Mutations in a helical minibinder against a PemK-like protein

A tryptophan, set in a helix among leucines and charged residues, marked the binding site on the target, a PemK-like protein from Veillonellaceae. The binder was a three-helix miniprotein of 68 residues. All structures and binding outcomes described here were computed, and none was measured experimentally.

Target sequence: MIGWYCIATFPYYDNQNNRNAFKRRPMLVIGQADTSDFVTLPISKVSYRENIDIEYDIAIQIADYPRMQSRSDSYVRTHKQTITHRADITRSVVNVKEEYSDLWLEILSKVEDFQRKLTNTGLE

Starting binder sequence: MSERRRERAEAYRRALDQLAETMSDEEAREAAERLAERYRKRGDPQAIRRVEALERLVKRYEEKKARS

Computed backbone of the complex, before any changes:
């Protein structure tokens, strides 16, 4: 699963339409935290320009990455690592490591850089 | 609280190691050179910091190989 661009799906109750619904979360699997959980990066639009991180967001233009099948131009948010349970992943779209190796290395570099920044905060 | 935060940090550190293992030394060096050249053409201070980060990443692969 490491290297894969995936869609996670989360159920919720839609009070406005009085029905069960699902929220789709595009993400990139960068590691395995344990048997059941992955470490993932979100891929999303950033609605407000001031919230774009100039150092750690990577722009994903639809035209540059057609095999990702993105619905809109978006960002890989390399500073927003999270844990995603494997059962929440409902679709594997493309292996980014295999198909987009330059993008993959940029992701690796920014994740490494962000983690080193956090270590320097003295949280120990 | 602090134990839970530390456990997540350890998981993220292990994921970085796994992520680094997805590319061979040669793949990483070649891609890093291409990216660094693009950043050097910009020449601004942020771009220079990216070049430095890419150079550190390549050294990480070299150190891993030397341990084997």
């Amino acid at each position: 699963m490491i290297g894969w661009y995936c869609i996670a799906t989360f159920p919720y109750y839609d009070n406005q339409n009085n029905r069960n619904a699902f929220k789709r979360r595009p993400m990139l699997v960068i590691g395995q935290a344990d048997t059941s959980d992955f470490v993932t990066l979100p891929i999303s639009k950033v609605s407000y320009r001031e919230n774009i991180d100039i150092e750690y967001d990577i722009a994903i233009q639809i035209a540059d990455y057609p095999r990702m099948q993105s619905r809109s131009d978006s960002y890989v948010r390399t500073h927003k690592q999270t844990i995603t349970h494997r059962a929440d992943i409902t679709r594997s779209v493309v292996n980014v490591k295999e198909e987009y190796s330059d993008l993959w290395l940029e992701i690796l570099s920014k994740v490494e850089d962000f983690q080193r920044k956090l270590t320097n905060t003295g949280l120990e | 609280m602090s134990e839970r935060r530390r456990e997540r940090a350890e998981a993220y550190r292990r994921a970085l190691d796994q992520l680094a293992e997805t590319m061979s030394d040669e793949e990483a060096r070649e891609a890093a050179e291409r990216l660094a050249e693009r950043y050097r053409k910009r020449g601004d201070p942020q771009a220079i910091r990216r070049v430095e980060a890419l150079e550190r990443l390549v050294k990480r692969y070299e150190e891993k190989k030397a341990r084997s």

The binder's first helix lay across target strand residues, including Ile30, Val39 and Ile83, and reached that tryptophan, Trp104. Its other helices met the target helix between Asp102 and Arg116. Each candidate was made by mutating the best design so far, initially the starting binder.

As a result of Y12N, much predicted affinity was lost. Binder Tyr12 had rested against target Val39, Gln81, Thr82 and Ile83 and hydrogen-bonded to the Gln81 backbone. With asparagine, the binder could not be placed reliably, suggesting that the ring helped anchor it.

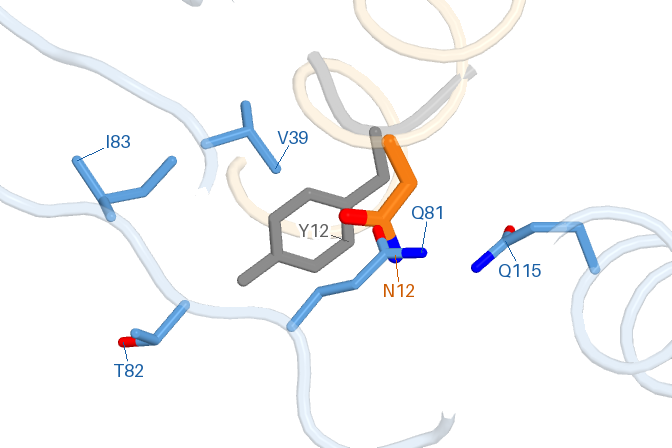
Y12N, with the old side chain in gray, the new one in orange, and target Val39, Gln81, Thr82 and Ile83 in blue. Dashes in these pictures mark polar contacts in a single prediction; the text follows the consensus of the predictions, so the two can differ.

Following L19M, predicted binding was enhanced. This first-helix position kept its contacts with target Ile30, Trp104 and Leu108 and exchanged Val111 for Ile107, while binder Ala15 gained contact with target Ile30. Flexible, unbranched methionine probably fitted this hydrophobic patch more closely. The candidate became the best design so far.

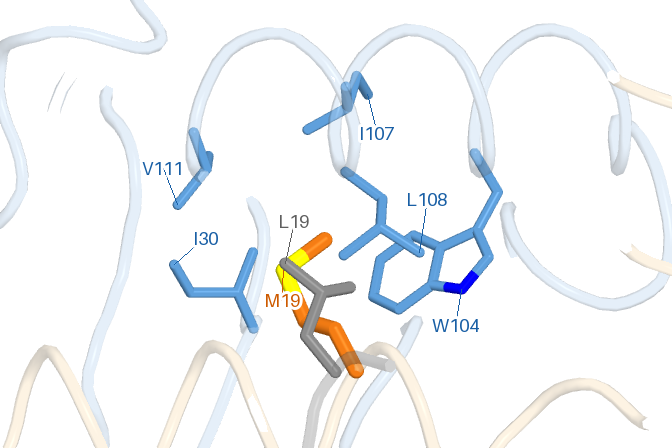
L19M among target Ile30, Trp104, Ile107, Leu108 and Val111.

The joint effect of A11E, R14M and A20L was to boost predicted binding. Binder Leu20 packed against target Leu108, which alanine had only grazed, and binder Glu11 reached target Ile83, despite lying near the target's acidic Asp34. Binder Met14 gave up arginine's hydrogen bond to the target Ala33 backbone. Added packing may explain the gain, though no single mutation could be credited. All three were carried forward with L19M.

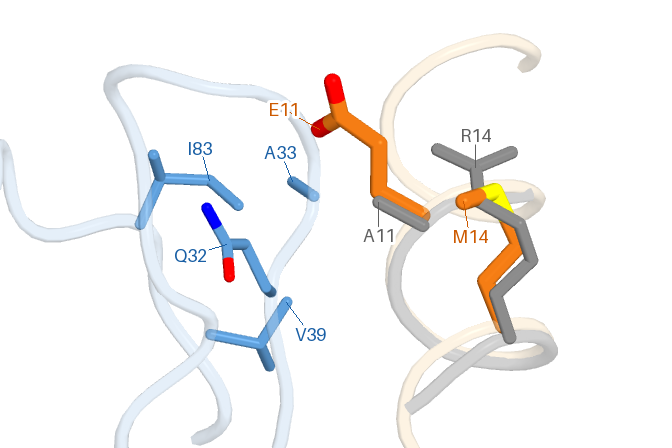
A11E and R14M beside target Gln32, Ala33, Val39 and Ile83.

As a result of E11L, A15L and R50D, modelled affinity fell sharply. Binder position 11 lost its contacts, and binder Tyr12 lost target Val39, Thr82 and its bond to the Gln81 backbone. In the third helix, binder Asp50 formed a salt bridge with target Lys110, whereas arginine had paired with target Asp113. The disturbance around the tyrosine may have contributed, and the set was discarded.

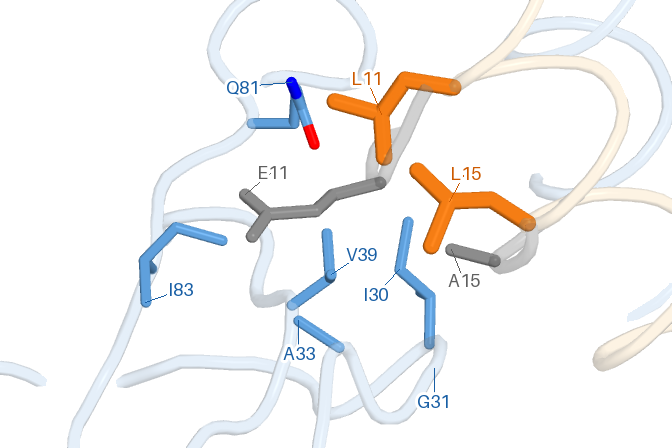
A15L and E11L near target Ile30, Ala33, Val39 and Ile83.

Following A15L alone, predicted binding was reduced. Leucine touched target Ile30 and Val39 just as alanine had, but binder Glu11 lost target Ala33 and Ile83. The larger side chain probably propped the helix away from the strands, and alanine was retained.

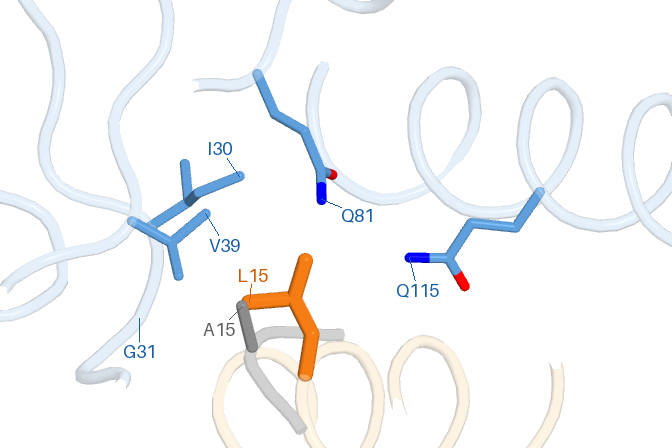
A15L facing target Ile30, Gly31 and Val39.

Together, Y12S, L16S and A53L weakened computed binding and were not kept. Both serines hydrogen-bonded to target Gln115, and binder Leu53 met target Asp113. However, the tyrosine's packing against the target strands and the original leucine's contact with target Glu112 disappeared. Small polar groups apparently could not make up for the lost surface.

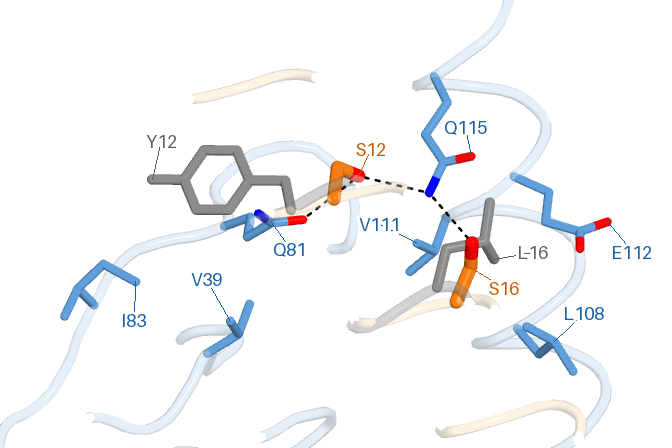
Y12S and L16S with target Val39, Gln81, Glu112 and Gln115.

As a result of L20Y, R34N and L54M, predicted affinity dropped steeply. Binder Tyr20 kept target Leu108 and added a hydrogen bond to Glu112, but binder Asn34 lacked arginine's salt bridge to target Asp102. Binder position 54 remained marginal, while binder Met19 lost target Val111 and binder Tyr61 lost target Leu108. Crowding and the missing charge were both plausible causes, and the candidate was dropped.

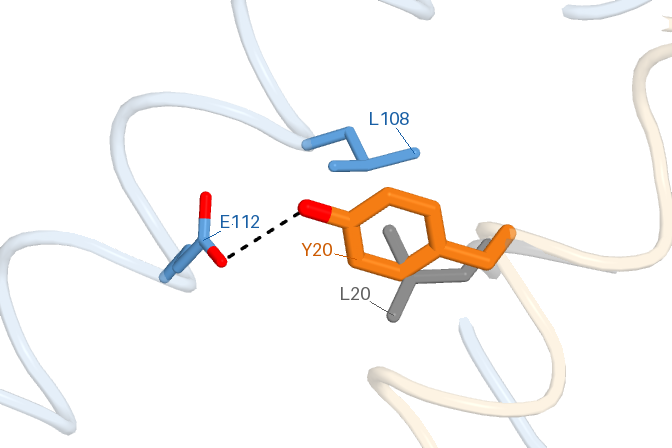
L20Y beside target Leu108 and Glu112.

Following L57E, modelled binding was greatly reduced. Leu57, in the binder's third helix, had lain against target Leu105, Leu108 and Ser109, whereas glutamate found no lasting contact. A carboxylate was presumably costly to bury against these leucines, and the original residue stayed.

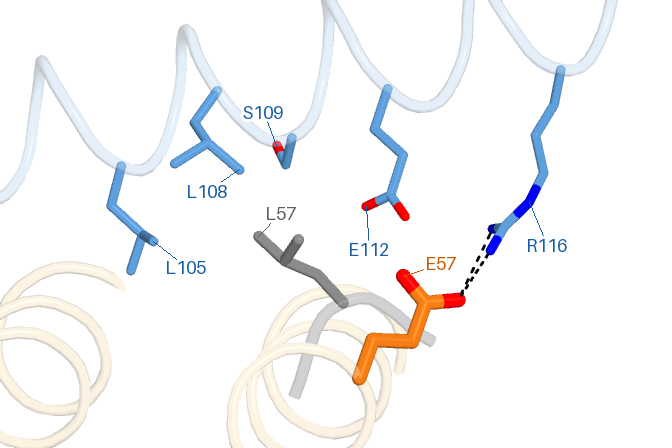
L57E opposite target Leu105, Leu108 and Ser109.

The reversion M14R left predicted binding essentially as it was. Both side chains only brushed target Ala33, and arginine did not recover its earlier hydrogen bond. The position appeared peripheral, and the binder kept Met14.

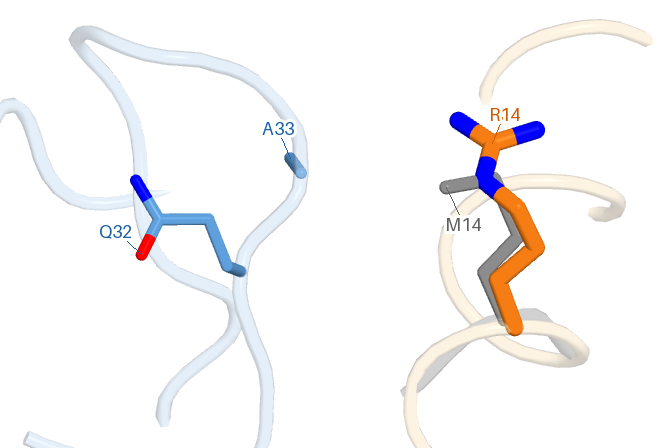
M14R next to target Gln32 and Ala33.

With R38H, predicted affinity was neither appreciably gained nor lost. Arg38, in the binder's second helix, had formed a salt bridge with target Asp102 in the starting design but by now scarcely reached it. Histidine's lack of contact therefore seemed to cost little. Arginine was retained.

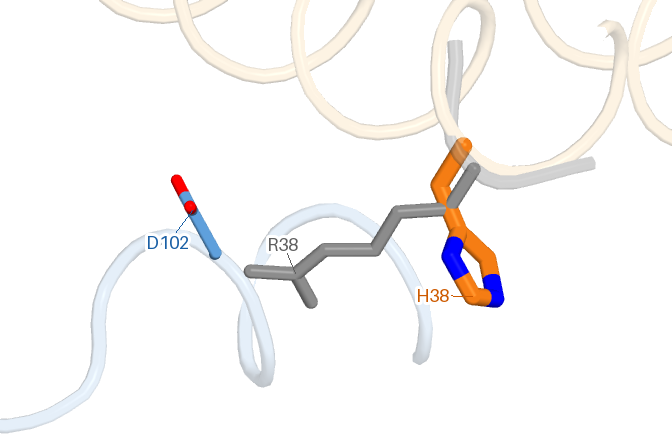
R38H near target Asp102.

Following R34K, computed binding was reduced. Lysine preserved the charge of binder Arg34 but not its salt bridge to target Asp102, and neighbouring binder Leu35 lost target Leu105. The pairing probably depended on the reach and broad guanidinium group of arginine, which was kept.

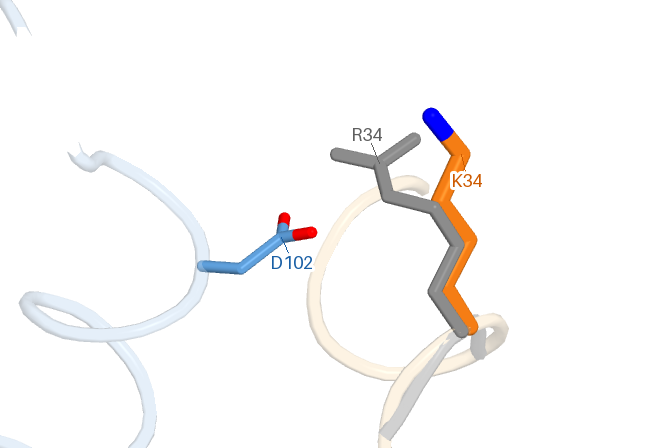
R34K opposite target Asp102.

The effect of R13H was to lower predicted binding, so it was set aside. Binder Arg13 had only skimmed target Gln115, and histidine made similarly faint contact with target Gln115 and Thr119. The contacts did not explain this loss.

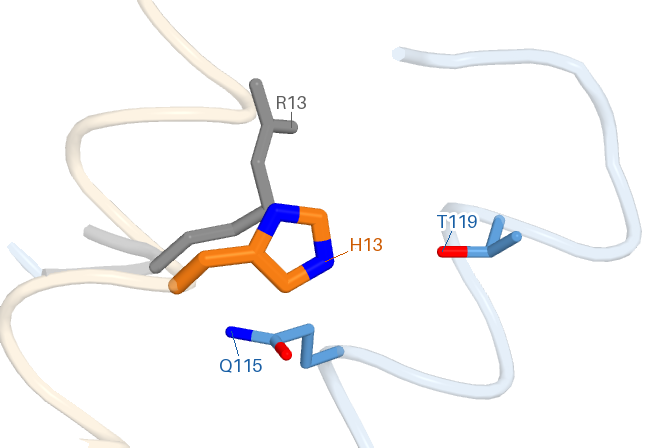
R13H with target Gln115 and Thr119.

After M14E, modelled affinity stayed about level. Glutamate gave up methionine's glancing contacts with target Gln32 and Ala33, again suggesting that this side chain contributed little. The best design so far was unchanged.

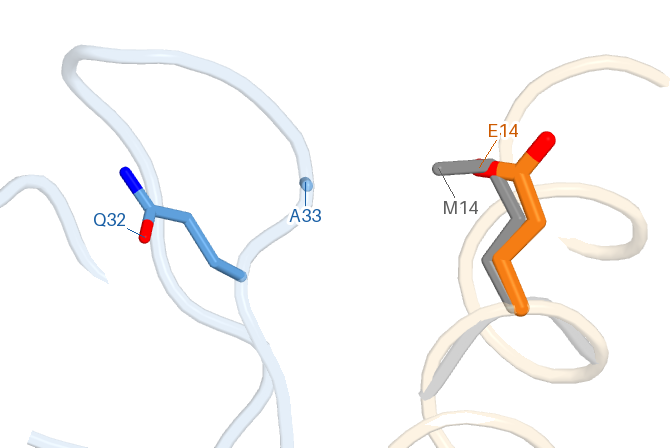
M14E beside target Gln32 and Ala33.

Following Y12W, L16V and L20A, predicted binding was far weaker. Binder Trp12 faced target His79, Phe114 and Leu118, among others, in place of Val39, Thr82 and Ile83, and lacked the bond to the target Gln81 backbone. Binder Val16 traded target Gln115 for Val111, and binder Ala20 hardly reached target Leu108. Both the relocated ring and the shorter side chains may have mattered, and none was adopted.

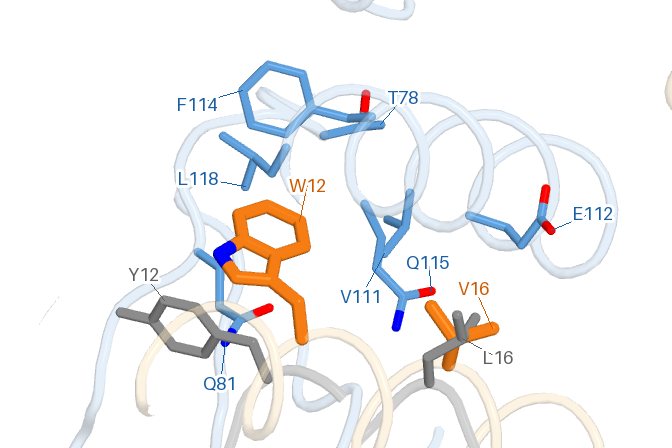
Y12W and L16V among target Gln81, Val111, Phe114, Gln115 and Leu118.

On its own, E11L made little difference to computed binding. Leucine covered target Ala33 and Ile83 as glutamate had, and removing the like charge near target Asp34 brought no evident benefit. This mutation alone thus seemed unlikely to explain the earlier loss with A15L and R50D. The binder kept Glu11.

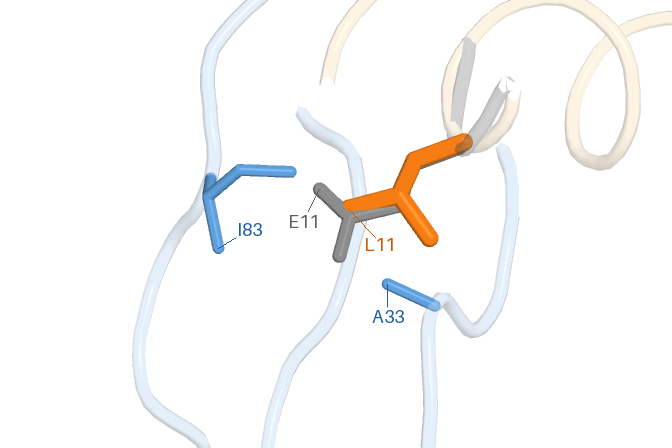
E11L against target Ala33 and Ile83.

As a result of Y39L, a great deal of predicted affinity was lost. Tyr39, in the binder's second helix, had hydrogen-bonded to target Glu106, but leucine, shorter and without a hydroxyl, held no stable contact. First-helix contacts also shifted, suggesting that the tyrosine helped position the whole binder. It was retained.

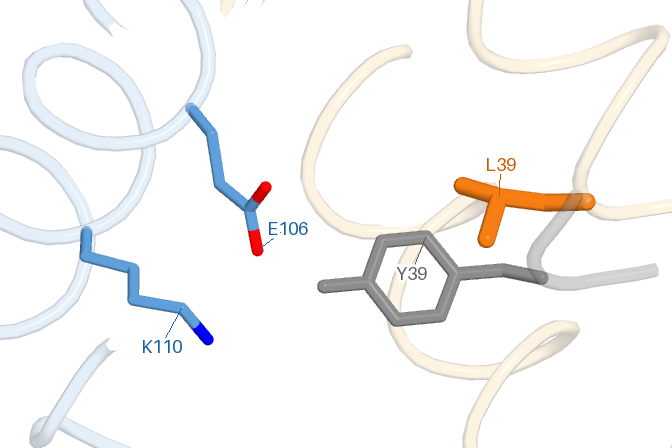
Y39L near target Glu106 and Lys110.

Following M19F, L35V and R38E, modelled binding was strongly reduced. Binder Phe19 kept target Trp104 and Leu108 but lost Ile30, Ile107 and Val111. Binder Val35 touched target Asp102 instead of Leu105 and Glu106, and binder Glu38 made no persistent contact. Poorer hydrophobic packing was a likely cause, although the mutations were not separated. The set was discarded.

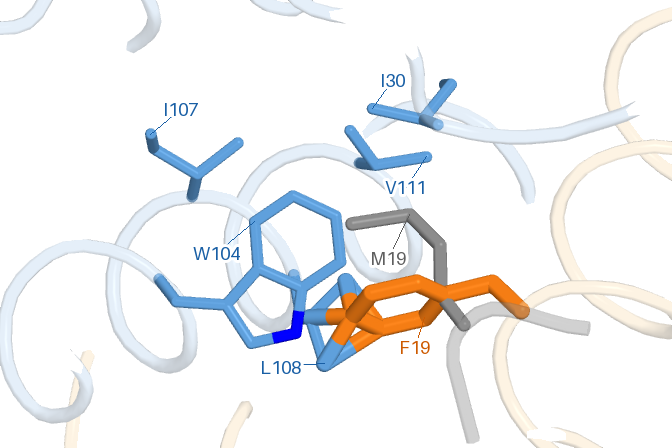
M19F among target Ile30, Trp104, Ile107, Leu108 and Val111.

The effect of L57Y was a large drop in predicted binding. Tyrosine preserved the contacts with target Leu105, Leu108 and Ser109 and even hydrogen-bonded to Glu112. Elsewhere, binder Leu35 lost target Leu105, binder Arg49 its salt bridge to target Glu55, and binder Arg50 its hydrogen bond to target Ser109. The bulkier ring may have displaced the second and third helices, and leucine was kept.

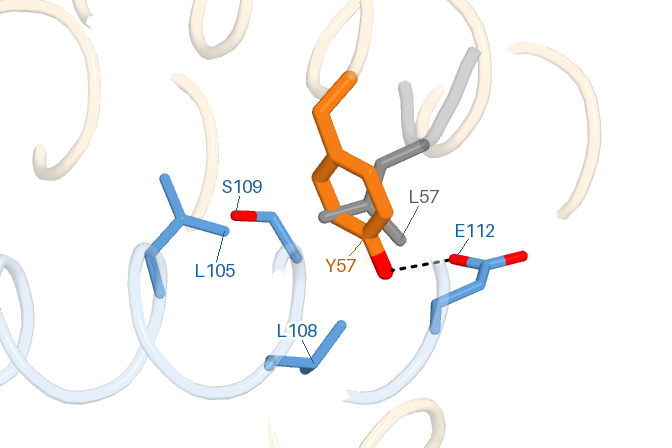
L57Y with target Leu105, Leu108, Ser109 and Glu112.

The best design overall was the third candidate, carrying A11E, R14M, L19M and A20L. It was predicted to bind far better than the starting binder, with a confidently modelled interface.

Final binder sequence: MSERRRERAEEYRMALDQMLETMSDEEAREAAERLAERYRKRGDPQAIRRVEALERLVKRYEEKKARS

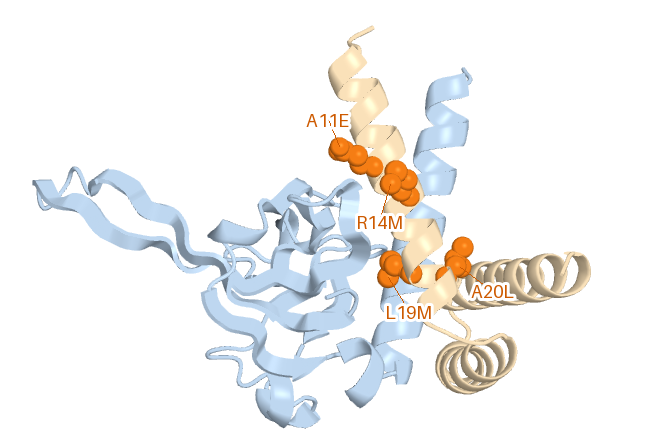
The final complex, with the target in pale blue, the binder in pale orange and the side chains that differ from the start as orange spheres.

Overall, the predictions favored closely sized hydrophobic side chains around target Trp104, Leu105 and Leu108: methionine at binder position 19, leucine at 57 and, on evidence from combined mutations only, leucines at 16, 20 and 35. Against the target strands they favored binder Tyr12, with its packing and hydrogen bond, beside a small Ala15. Along the acidic edge they favored binder Arg34 for target Asp102 and binder Tyr39 for target Glu106. Binder Arg13 was preferred to histidine for unclear reasons, whereas binder positions 11, 14 and 38 tolerated the single mutations tried. The predictions argued against shortening the binder side chains at 12, 34 or 39, adding bulk at 15 or 57, and placing a negative charge against the target's leucines.